Student: A tryptophan sits in a loop just after the start of our target, a bacterial DUF4259 domain-containing protein, and the binder is a 94-residue minibinder.

The target sequence is: MGAWGTGNFENDEACDWLYEFGEQPTRGFLEKTLDAVYEDEYLESNIAVEVLAAIETIALIMGNSKENPPGLEDIDIDFETIKNSFDKALFDKAIKSINRILDKNDNELYELWEGDEDWENVVLDLRKRINELMNQN

The starting binder is: QRRSRSRSSSSEEKRERRLRQFLFYVFELRSAAKSFLKNGDPNSKETKKLKRRAKRFLAAYEERRFSYFPSEHEELRPYFSSLASLIRRVLSRQ

The two are predicted to dock like this:
């Protein structure tokens, strides 16, 4: 998997995921993405990247994103409608998914970035931002 | 302690990993672009995906917005110029 930065949308897989989400921008699409983190014992990097993109998108919809995803201008998403479907259960699922991505075992994305503290800090910061949202609600 | 505290070694390893990720990104794009120009279907889902990726690359390249592409790799400049030209050909092909 390739990347031009450590951000959650600084790779083509995440940006492609965002385009697909824009075609059906629903809570269900987000949950299906997050659920994929547990489909196999070995976490493939494309799955992990899409999960991180989905969680950053949750933060974006809630007004708490630190990224400006390429291609966001090309999609029309009603943030208020989707936002109203978000709850503590979704945020809890997002936290659990992030914790899986931070676990080095059977984790291709972790292997690819091993030792890069900037990447790990991006993921830890996302977890922090979701925790903040969860505590507000 | 010297091995565990070498900043030069740790910094070099970090830069190498980031460069490897960036080169893999541009290598995949170049490969897909070449394949498309050779015999690609202009209307396939794969071609539409390639064109979206190509537009992203070109915009970032022209605006110099790659987050951590190291300036110390100026020897790669002709390669990225060549890739940008290839990408423009991909985007112009109907």
């Amino acid at each position: 998997m390739g990347a031009w930065g450590t951000g959650n949308f600084e790779n083509d897989e995440a940006c492609d995921w965002l385009y697909e989400f824009g075609e059906q921008p629903t809570r269900g699409f987000l949950e299906k993405t997050l659920d994929a983190v547990y489909e196999d014992e070995y976490l493939e990097s494309n799955i992990a990247v899409e999960v991180l993109a989905a969680i950053e998108t949750i933060a974006l919809i809630m007004g708490n994103s630190k990224e400006n995803p390429p291609g966001l201008e090309d999609i029309d998403i009603d943030f208020e409608t989707i936002k109203n479907s978000f709850d503590k259960a979704l945020f809890d699922k997002a936290i659990k998914s992030i914790n899986r991505i931070l676990d080095k075992n059977d984790n291709e994305l972790y292997e690819l970035w091993e030792g890069d503290e900037d990447w790990e800090n991006v993921v830890l910061d996302l977890r922090k931002r979701i925790n903040e949202l969860m505590n507000q609600n | 302690q010297r091995r565990s505290r070498s900043r030069s070694s740790s910094s070099e390893e970090k830069r190498e990993r980031r460069l490897r990720q960036f080169l893999f990104y541009v290598f995949e794009l170049r490969s897909a672009a070449k394949s498309f120009l050779k015999n690609g279907d202009p209307n396939s889902k794969e071609t539409k995906k390639l064109k979206r990726r190509a537009k992203r690359f070109l915009a970032a390249y022209e605006e110099r917005r790659f987050s951590y592409f190291p300036s110390e790799h100026e020897e790669l400049r002709p390669y990225f110029s060549s890739l940008a030209s290839l990408i423009r050909r991909v985007l112009s092909r109907q």

How do they meet?

Tutor: The binder's first helix and a later loop lie against that tryptophan, Trp4. The first helix also reaches the target's Trp113 and nearby acidic residues, while the second faces the target's Asp12, Asp16 and Tyr19. All structures and binding effects here come from prediction, not from laboratory measurement.

Student: Each change is made to the binder, on the running best. What about phenylalanine 66 to tyrosine? Phe66 lies in the loop and rests against the target's Trp4.

Tutor: Predicted binding is essentially unchanged, so the starting design stays the running best. Tyr66 makes no consistent contact with the target, which suggests this touch on Trp4 contributes little.

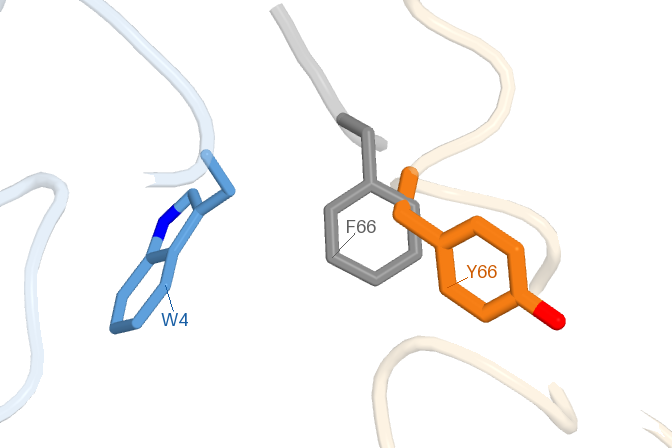
Phenylalanine 66 to tyrosine beside the target's Trp4, with the old side chain gray, the new one orange and target residues blue. Each close-up shows one of several predicted models, with close polar atoms joined by dashes; the discussion ignores those that don't recur across predictions.

Student: Tyr25, in the first helix, lies against the target's Gly2, Trp4 and Asp12. What does tyrosine 25 to histidine do?

Tutor: The predicted effect is negative, and we keep tyrosine. His25 still touches Gly2 and Trp4 and forms a hydrogen bond to Asp12. Its smaller, more polar ring probably covers this surface less well.

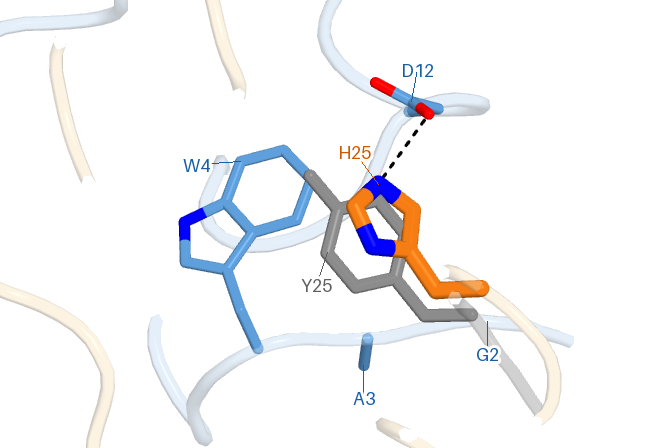
Tyrosine 25 to histidine, with the target's Gly2, Ala3, Trp4 and Asp12.

Student: In the second helix, Arg53 forms salt bridges with the target's Asp12 and Asp16. How does arginine 53 to tyrosine fare?

Tutor: It underperforms badly in silico and is dropped. The binder has no reliable placement, so there are no new contacts to read. Removing a positive charge from between these aspartates is a likely cause.

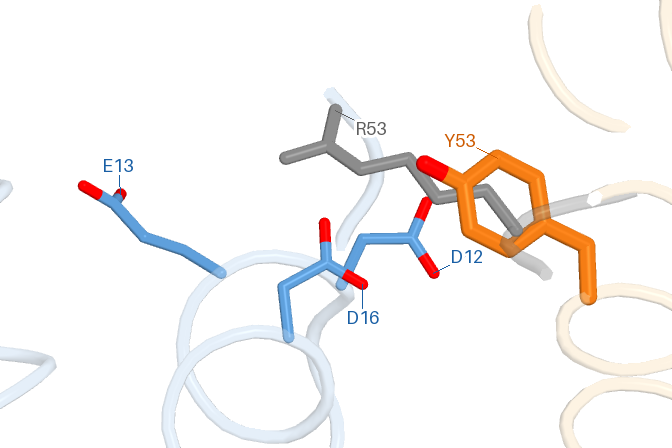
Arginine 53 to tyrosine, with the target's Asp12, Glu13 and Asp16.

Student: And glutamine 21 to aspartate? Gln21, in the first helix, leans on the target's Trp113, and its backbone hydrogen-bonds to that of the target's Ala3.

Tutor: Predicted binding is much weaker, so glutamine stays. The model cannot settle on a complex. A short, charged side chain is probably costly to bury against a tryptophan, especially on so acidic a target.

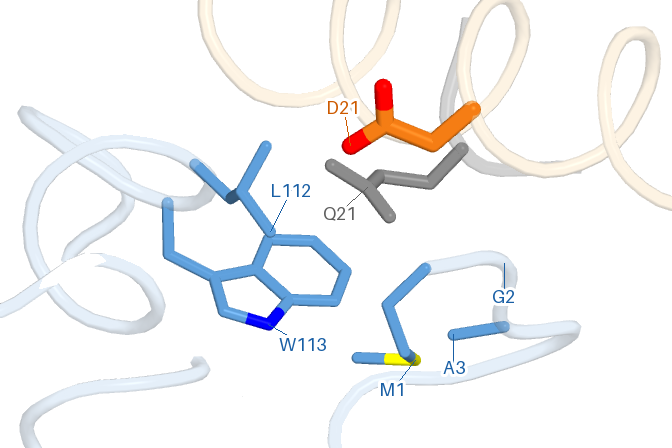
Glutamine 21 to aspartate, laid onto the earlier design's pose, near the target's Ala3, Leu112 and Trp113.

Student: Arg52, in the second helix, lies against the target's Tyr19. What happens with arginine 52 to lysine?

Tutor: The predicted effect is strongly negative, and the change is discarded. Lys52 still touches Tyr19, so the contacts don't explain the loss. Arginine's flat guanidinium group may suit an aromatic ring better, but that is conjecture.

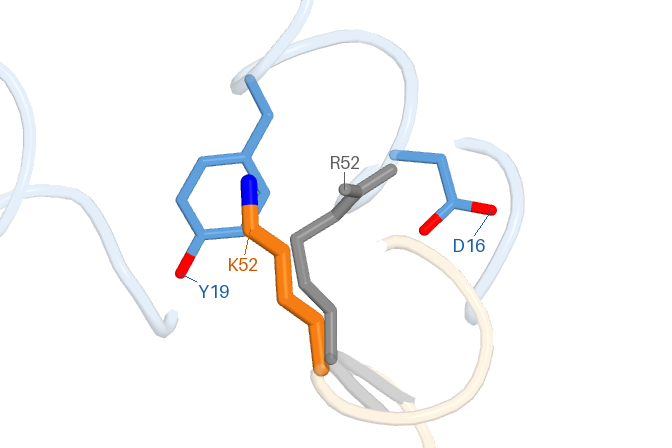
Arginine 52 to lysine, with the target's Asp16 and Tyr19.

Student: One helical turn along, what about arginine 56 to lysine? Arg56 pairs with the target's Asp12 and Asp16 and touches its Cys15 and Pro70.

Tutor: This variant falls far below the starting design in silico, and the model finds no trustworthy arrangement for it. Lysine keeps the charge, so arginine's shape may be what is missed. We keep Arg56.

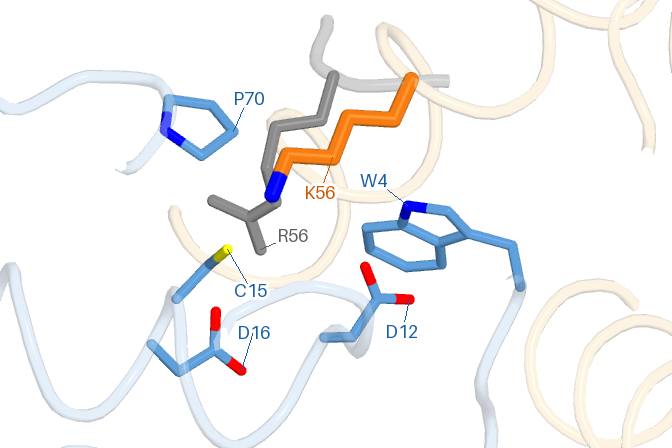
Arginine 56 to lysine, with the target's Asp12, Cys15, Asp16 and Pro70.

Student: Back at Tyr25, against the target's Gly2, Trp4 and Asp12, what does tyrosine 25 to tryptophan give?

Tutor: The predicted effect is neutral, and tyrosine stays. Trp25 covers Gly2 and Trp4 and hydrogen-bonds to Asp12, while the binder's Phe66 loses touch with Trp4. Histidine made the same contacts and did worse, so a large aromatic surface seems more important than the hydrogen bond.

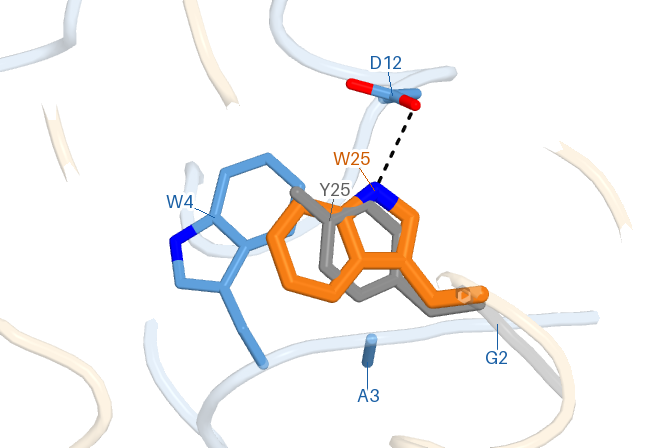
Tyrosine 25 to tryptophan, with the target's Gly2, Ala3, Trp4 and Asp12.

Student: Phe22, in the first helix, sits against the target's Trp4 and shares a backbone hydrogen bond with its Ala3. What about phenylalanine 22 to glutamine?

Tutor: Predicted binding becomes far weaker, so we leave it behind. Gln22 hydrogen-bonds to the Ala3 backbone but no longer covers Trp4. The binder shifts, its Gln21 loses the backbone bond to Ala3, and its Ala60 meets Trp4. The phenyl ring probably helps seat the helix on the target's loop.

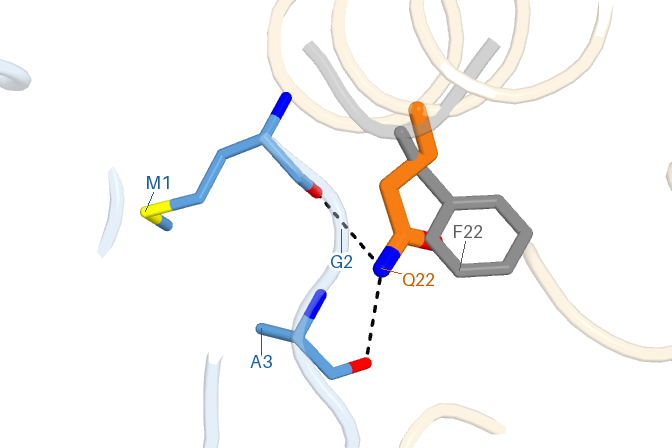
Phenylalanine 22 to glutamine, with the old binder laid onto the new pose, near the target's Met1, Gly2 and Ala3.

Student: How about glutamine 21 to histidine, where the glutamine touches the target's Trp113 and bonds through its backbone to Ala3?

Tutor: It outperforms the starting design in silico and becomes the running best. His21 keeps those contacts, rests against the target's Leu112, and hydrogen-bonds to the backbones of Leu112 and the target's Met1. The binder's Arg17 now engages the target's Trp113 and Glu114, while its Arg56 lets go of Asp16. Histidine plausibly fills the space between these two stretches of the target better.

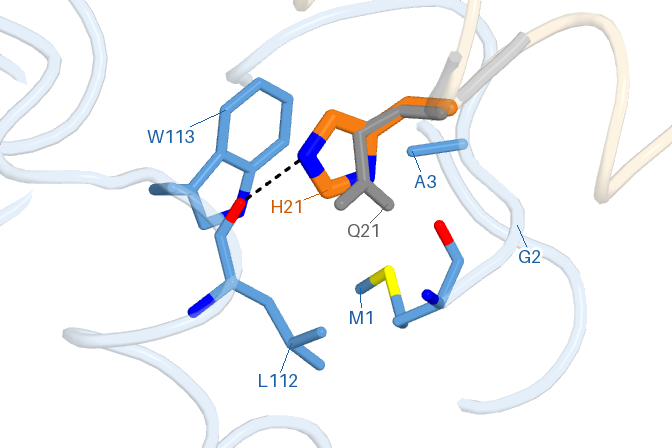
Glutamine 21 to histidine, with the target's Met1, Ala3, Leu112 and Trp113.

Student: With His21 in place, Arg56 touches the target's Trp4, Cys15 and Pro70 and pairs with its Asp12. What does arginine 56 to phenylalanine do?

Tutor: Predicted binding holds about level, and the running best keeps arginine. Phe56 lies against Trp4 and Pro70 with no salt bridge. Charge therefore appears dispensable here, perhaps because a flat ring makes up for it by packing.

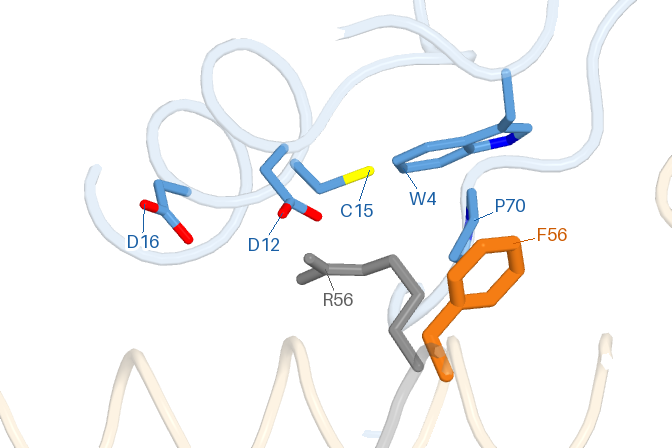
Arginine 56 to phenylalanine, with the target's Trp4, Asp12, Cys15 and Pro70.

Student: And arginine 53 to methionine, at the residue bridging the target's Asp12 and Asp16?

Tutor: That variant underperforms in silico, so it is not kept. Met53 touches Asp12 but cannot form salt bridges. The binder's Arg52 picks up Asp16, apparently without replacing what the charge at position 53 supplied.

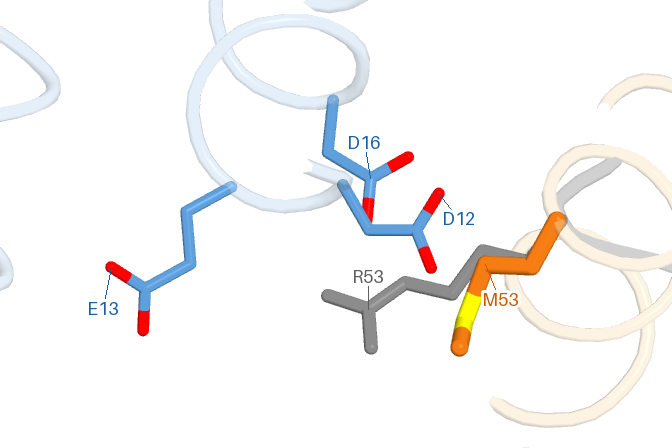
Arginine 53 to methionine, with the target's Asp12, Glu13 and Asp16.

Student: What does arginine 56 to lysine do in the His21 design, where Arg56 contacts the target's Trp4, Asp12, Cys15 and Pro70?

Tutor: The predicted effect is negative, though less severe than before, and arginine stays. Lys56 reproduces those contacts, salt bridge included, so they don't account for the drop. Since phenylalanine is tolerated, I infer that a broad, flat group suits this spot better than a slender amine.

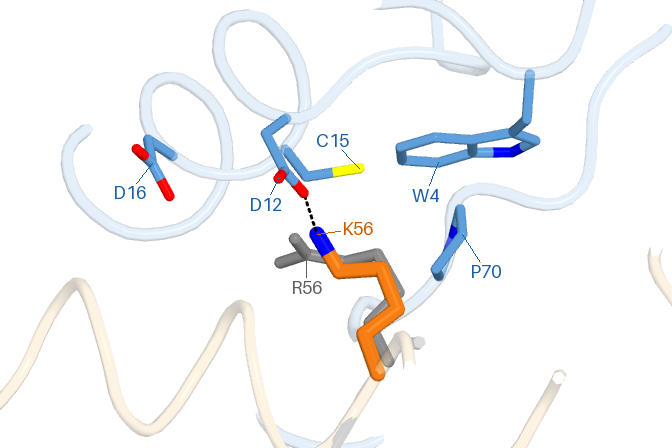
Arginine 56 to lysine in the His21 design, with the target's Trp4, Asp12, Cys15 and Pro70.

Student: His21 rests on the target's Leu112 and Trp113 and hydrogen-bonds to the Met1, Ala3 and Leu112 backbones. What about histidine 21 to methionine?

Tutor: Predicted binding barely moves, and histidine is retained. Met21 keeps the packing and the backbone bond to Ala3 but loses the other hydrogen bonds, and the binder's Glu28 comes near the target's like-charged Glu13. This suggests that filling the space by Leu112 and Trp113 matters more than histidine's extra bonds.

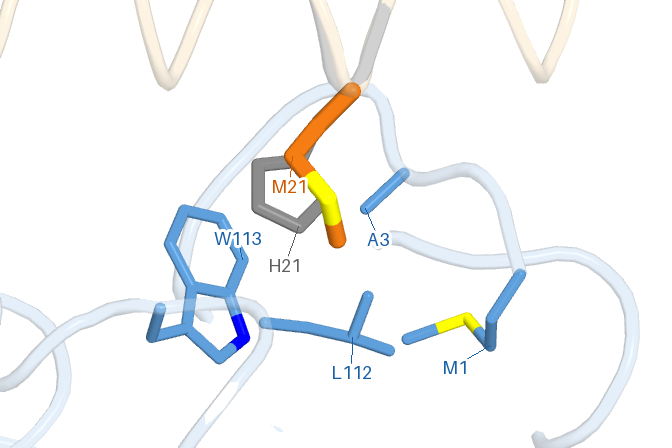
Histidine 21 to methionine, with the target's Met1, Ala3, Leu112 and Trp113.

Student: Phe66 still touches the target's Trp4. How does phenylalanine 66 to tyrosine fare on this running best?

Tutor: Once more the predicted effect is negligible, and Phe66 stays. Tyr66 has no lasting contact with the target, while the binder's Arg56 regains Asp16. The position looks peripheral in both settings.

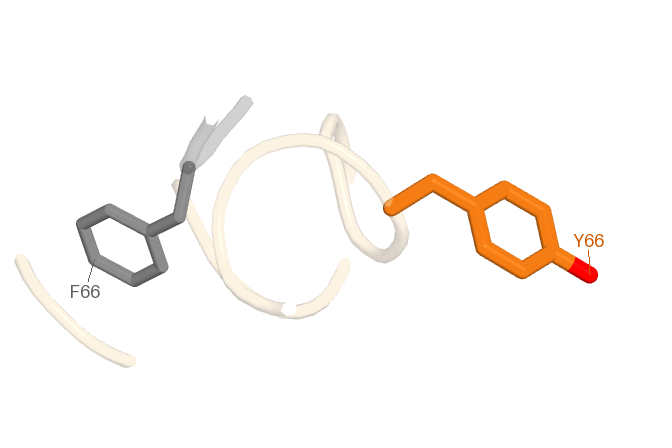
Phenylalanine 66 to tyrosine, with the old binder laid onto the new pose and no target residue near enough to draw.

Student: Tyr25 now lies along the target's Gly2, Ala3, Trp4 and Asp12. What about tyrosine 25 to arginine?

Tutor: Predicted binding is much weaker, and the change is set aside. Arg25 gains a salt bridge to Asp12 and still touches Gly2 and Trp4, but loses Ala3, and the binder's Phe24 comes off Gly2. Glycine leaves the backbone exposed, and a large aromatic ring probably covers it better than a flexible, charged chain.

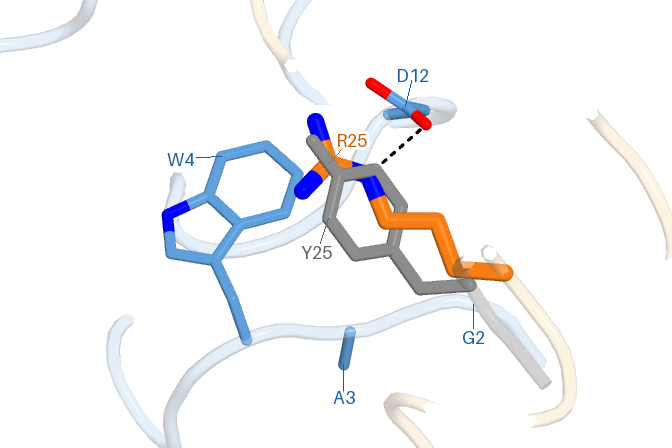
Tyrosine 25 to arginine, with the target's Gly2, Ala3, Trp4 and Asp12.

Student: What happens with arginine 53 to glutamate, where the arginine pairs with the target's Asp12 and Asp16?

Tutor: The predicted effect is severely negative, so Arg53 remains. No dependable complex emerges. Glutamate both removes the salt bridges and brings negative charge to the aspartates, which would be expected to repel it.

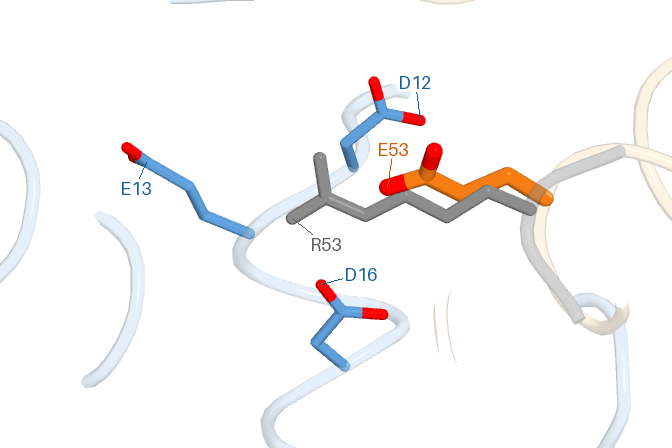
Arginine 53 to glutamate, with the target's Asp12, Glu13 and Asp16.

Student: And arginine 53 to glutamine, facing those same target aspartates?

Tutor: It too underperforms by a wide margin in silico and is dropped. Gln53 only touches Asp12, although the binder's Arg52 and Arg56 both pair with Asp16. Polarity without charge seems insufficient, and the contacts don't show why glutamine fares worse than methionine.

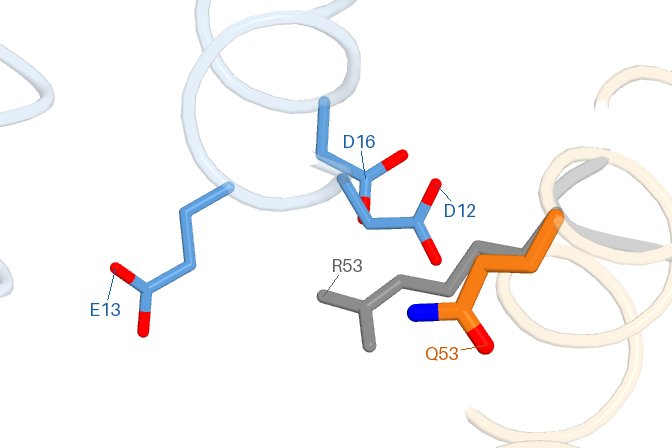
Arginine 53 to glutamine, with the target's Asp12, Glu13 and Asp16.

Student: Ala60, in the second helix, has no regular contact with the target. What does alanine 60 to leucine do?

Tutor: Predicted binding is stronger, and this variant becomes the running best, carrying His21 and Leu60. Leucine reaches the target's Trp4 and Pro70, probably filling a nonpolar gap that alanine leaves open. In the binder's loop, Arg65 and Ser67 gain hydrogen bonds to the backbones of the target's Asn68 and Trp4, respectively. The binder's Arg56 also regains Asp16, though its Arg18 loses the target's Thr6 and Asp116.

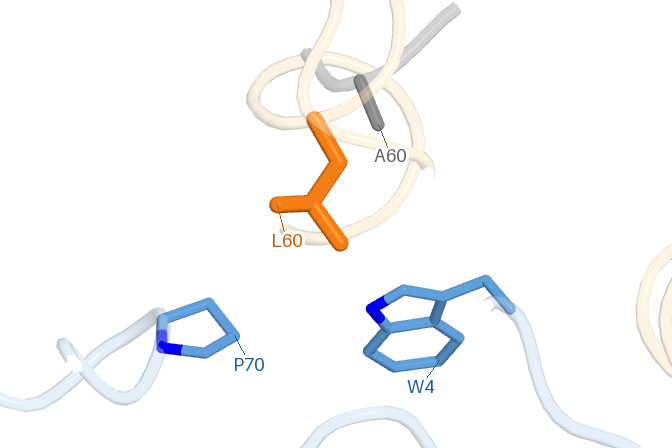
Alanine 60 to leucine, with the target's Trp4 and Pro70.

Student: On that design, what about arginine 53 to asparagine, again at the salt bridges to the target's Asp12 and Asp16?

Tutor: The variant heavily underperforms in silico and is not carried forward. Asn53 hydrogen-bonds to Asp12, but the binder shifts and its Arg56 loses both aspartates and Cys15. A short, neutral side chain apparently cannot hold the second helix in place.

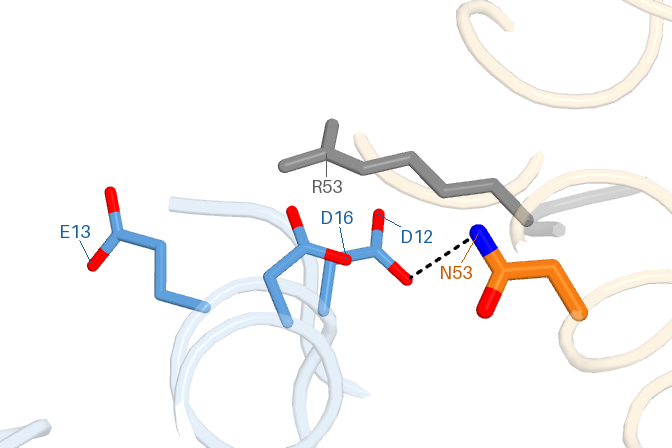
Arginine 53 to asparagine, with the target's Asp12, Glu13 and Asp16.

Student: Which design is best overall?

Tutor: The one combining glutamine 21 to histidine with alanine 60 to leucine. Its predicted binding is far stronger than the starting design's, and its interface is modelled with confidence.

Its sequence is: QRRSRSRSSSSEEKRERRLRHFLFYVFELRSAAKSFLKNGDPNSKETKKLKRRAKRFLALYEERRFSYFPSEHEELRPYFSSLASLIRRVLSRQ

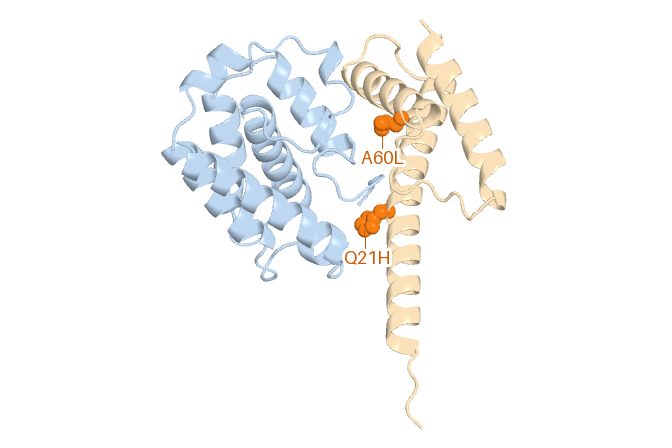
The whole final complex, with the target pale blue, the binder pale orange and the side chains that differ from the start as orange spheres.

Student: So what does this target want from a binder?

Tutor: The predictions favor nonpolar cover around the target's Trp4: phenylalanine at binder position 22, a large aromatic such as tyrosine or tryptophan at 25, and leucine at 60, which also reaches Pro70. At 21 they favor histidine or methionine against the target's Trp113.

Along the second helix, they favor arginine at 53 for the target's Asp12 and Asp16, arginine at 52 against its Tyr19, and a flat group, arginine or phenylalanine, at 56. Position 66 accepts phenylalanine or tyrosine.

They disfavor acidic residues at 21 or 53, every neutral replacement tried at 53, lysine at 52 or 56, glutamine at 22, and histidine or arginine at 25. Around Trp4, a new hydrogen bond or salt bridge is not predicted to repay the loss of a large aromatic ring.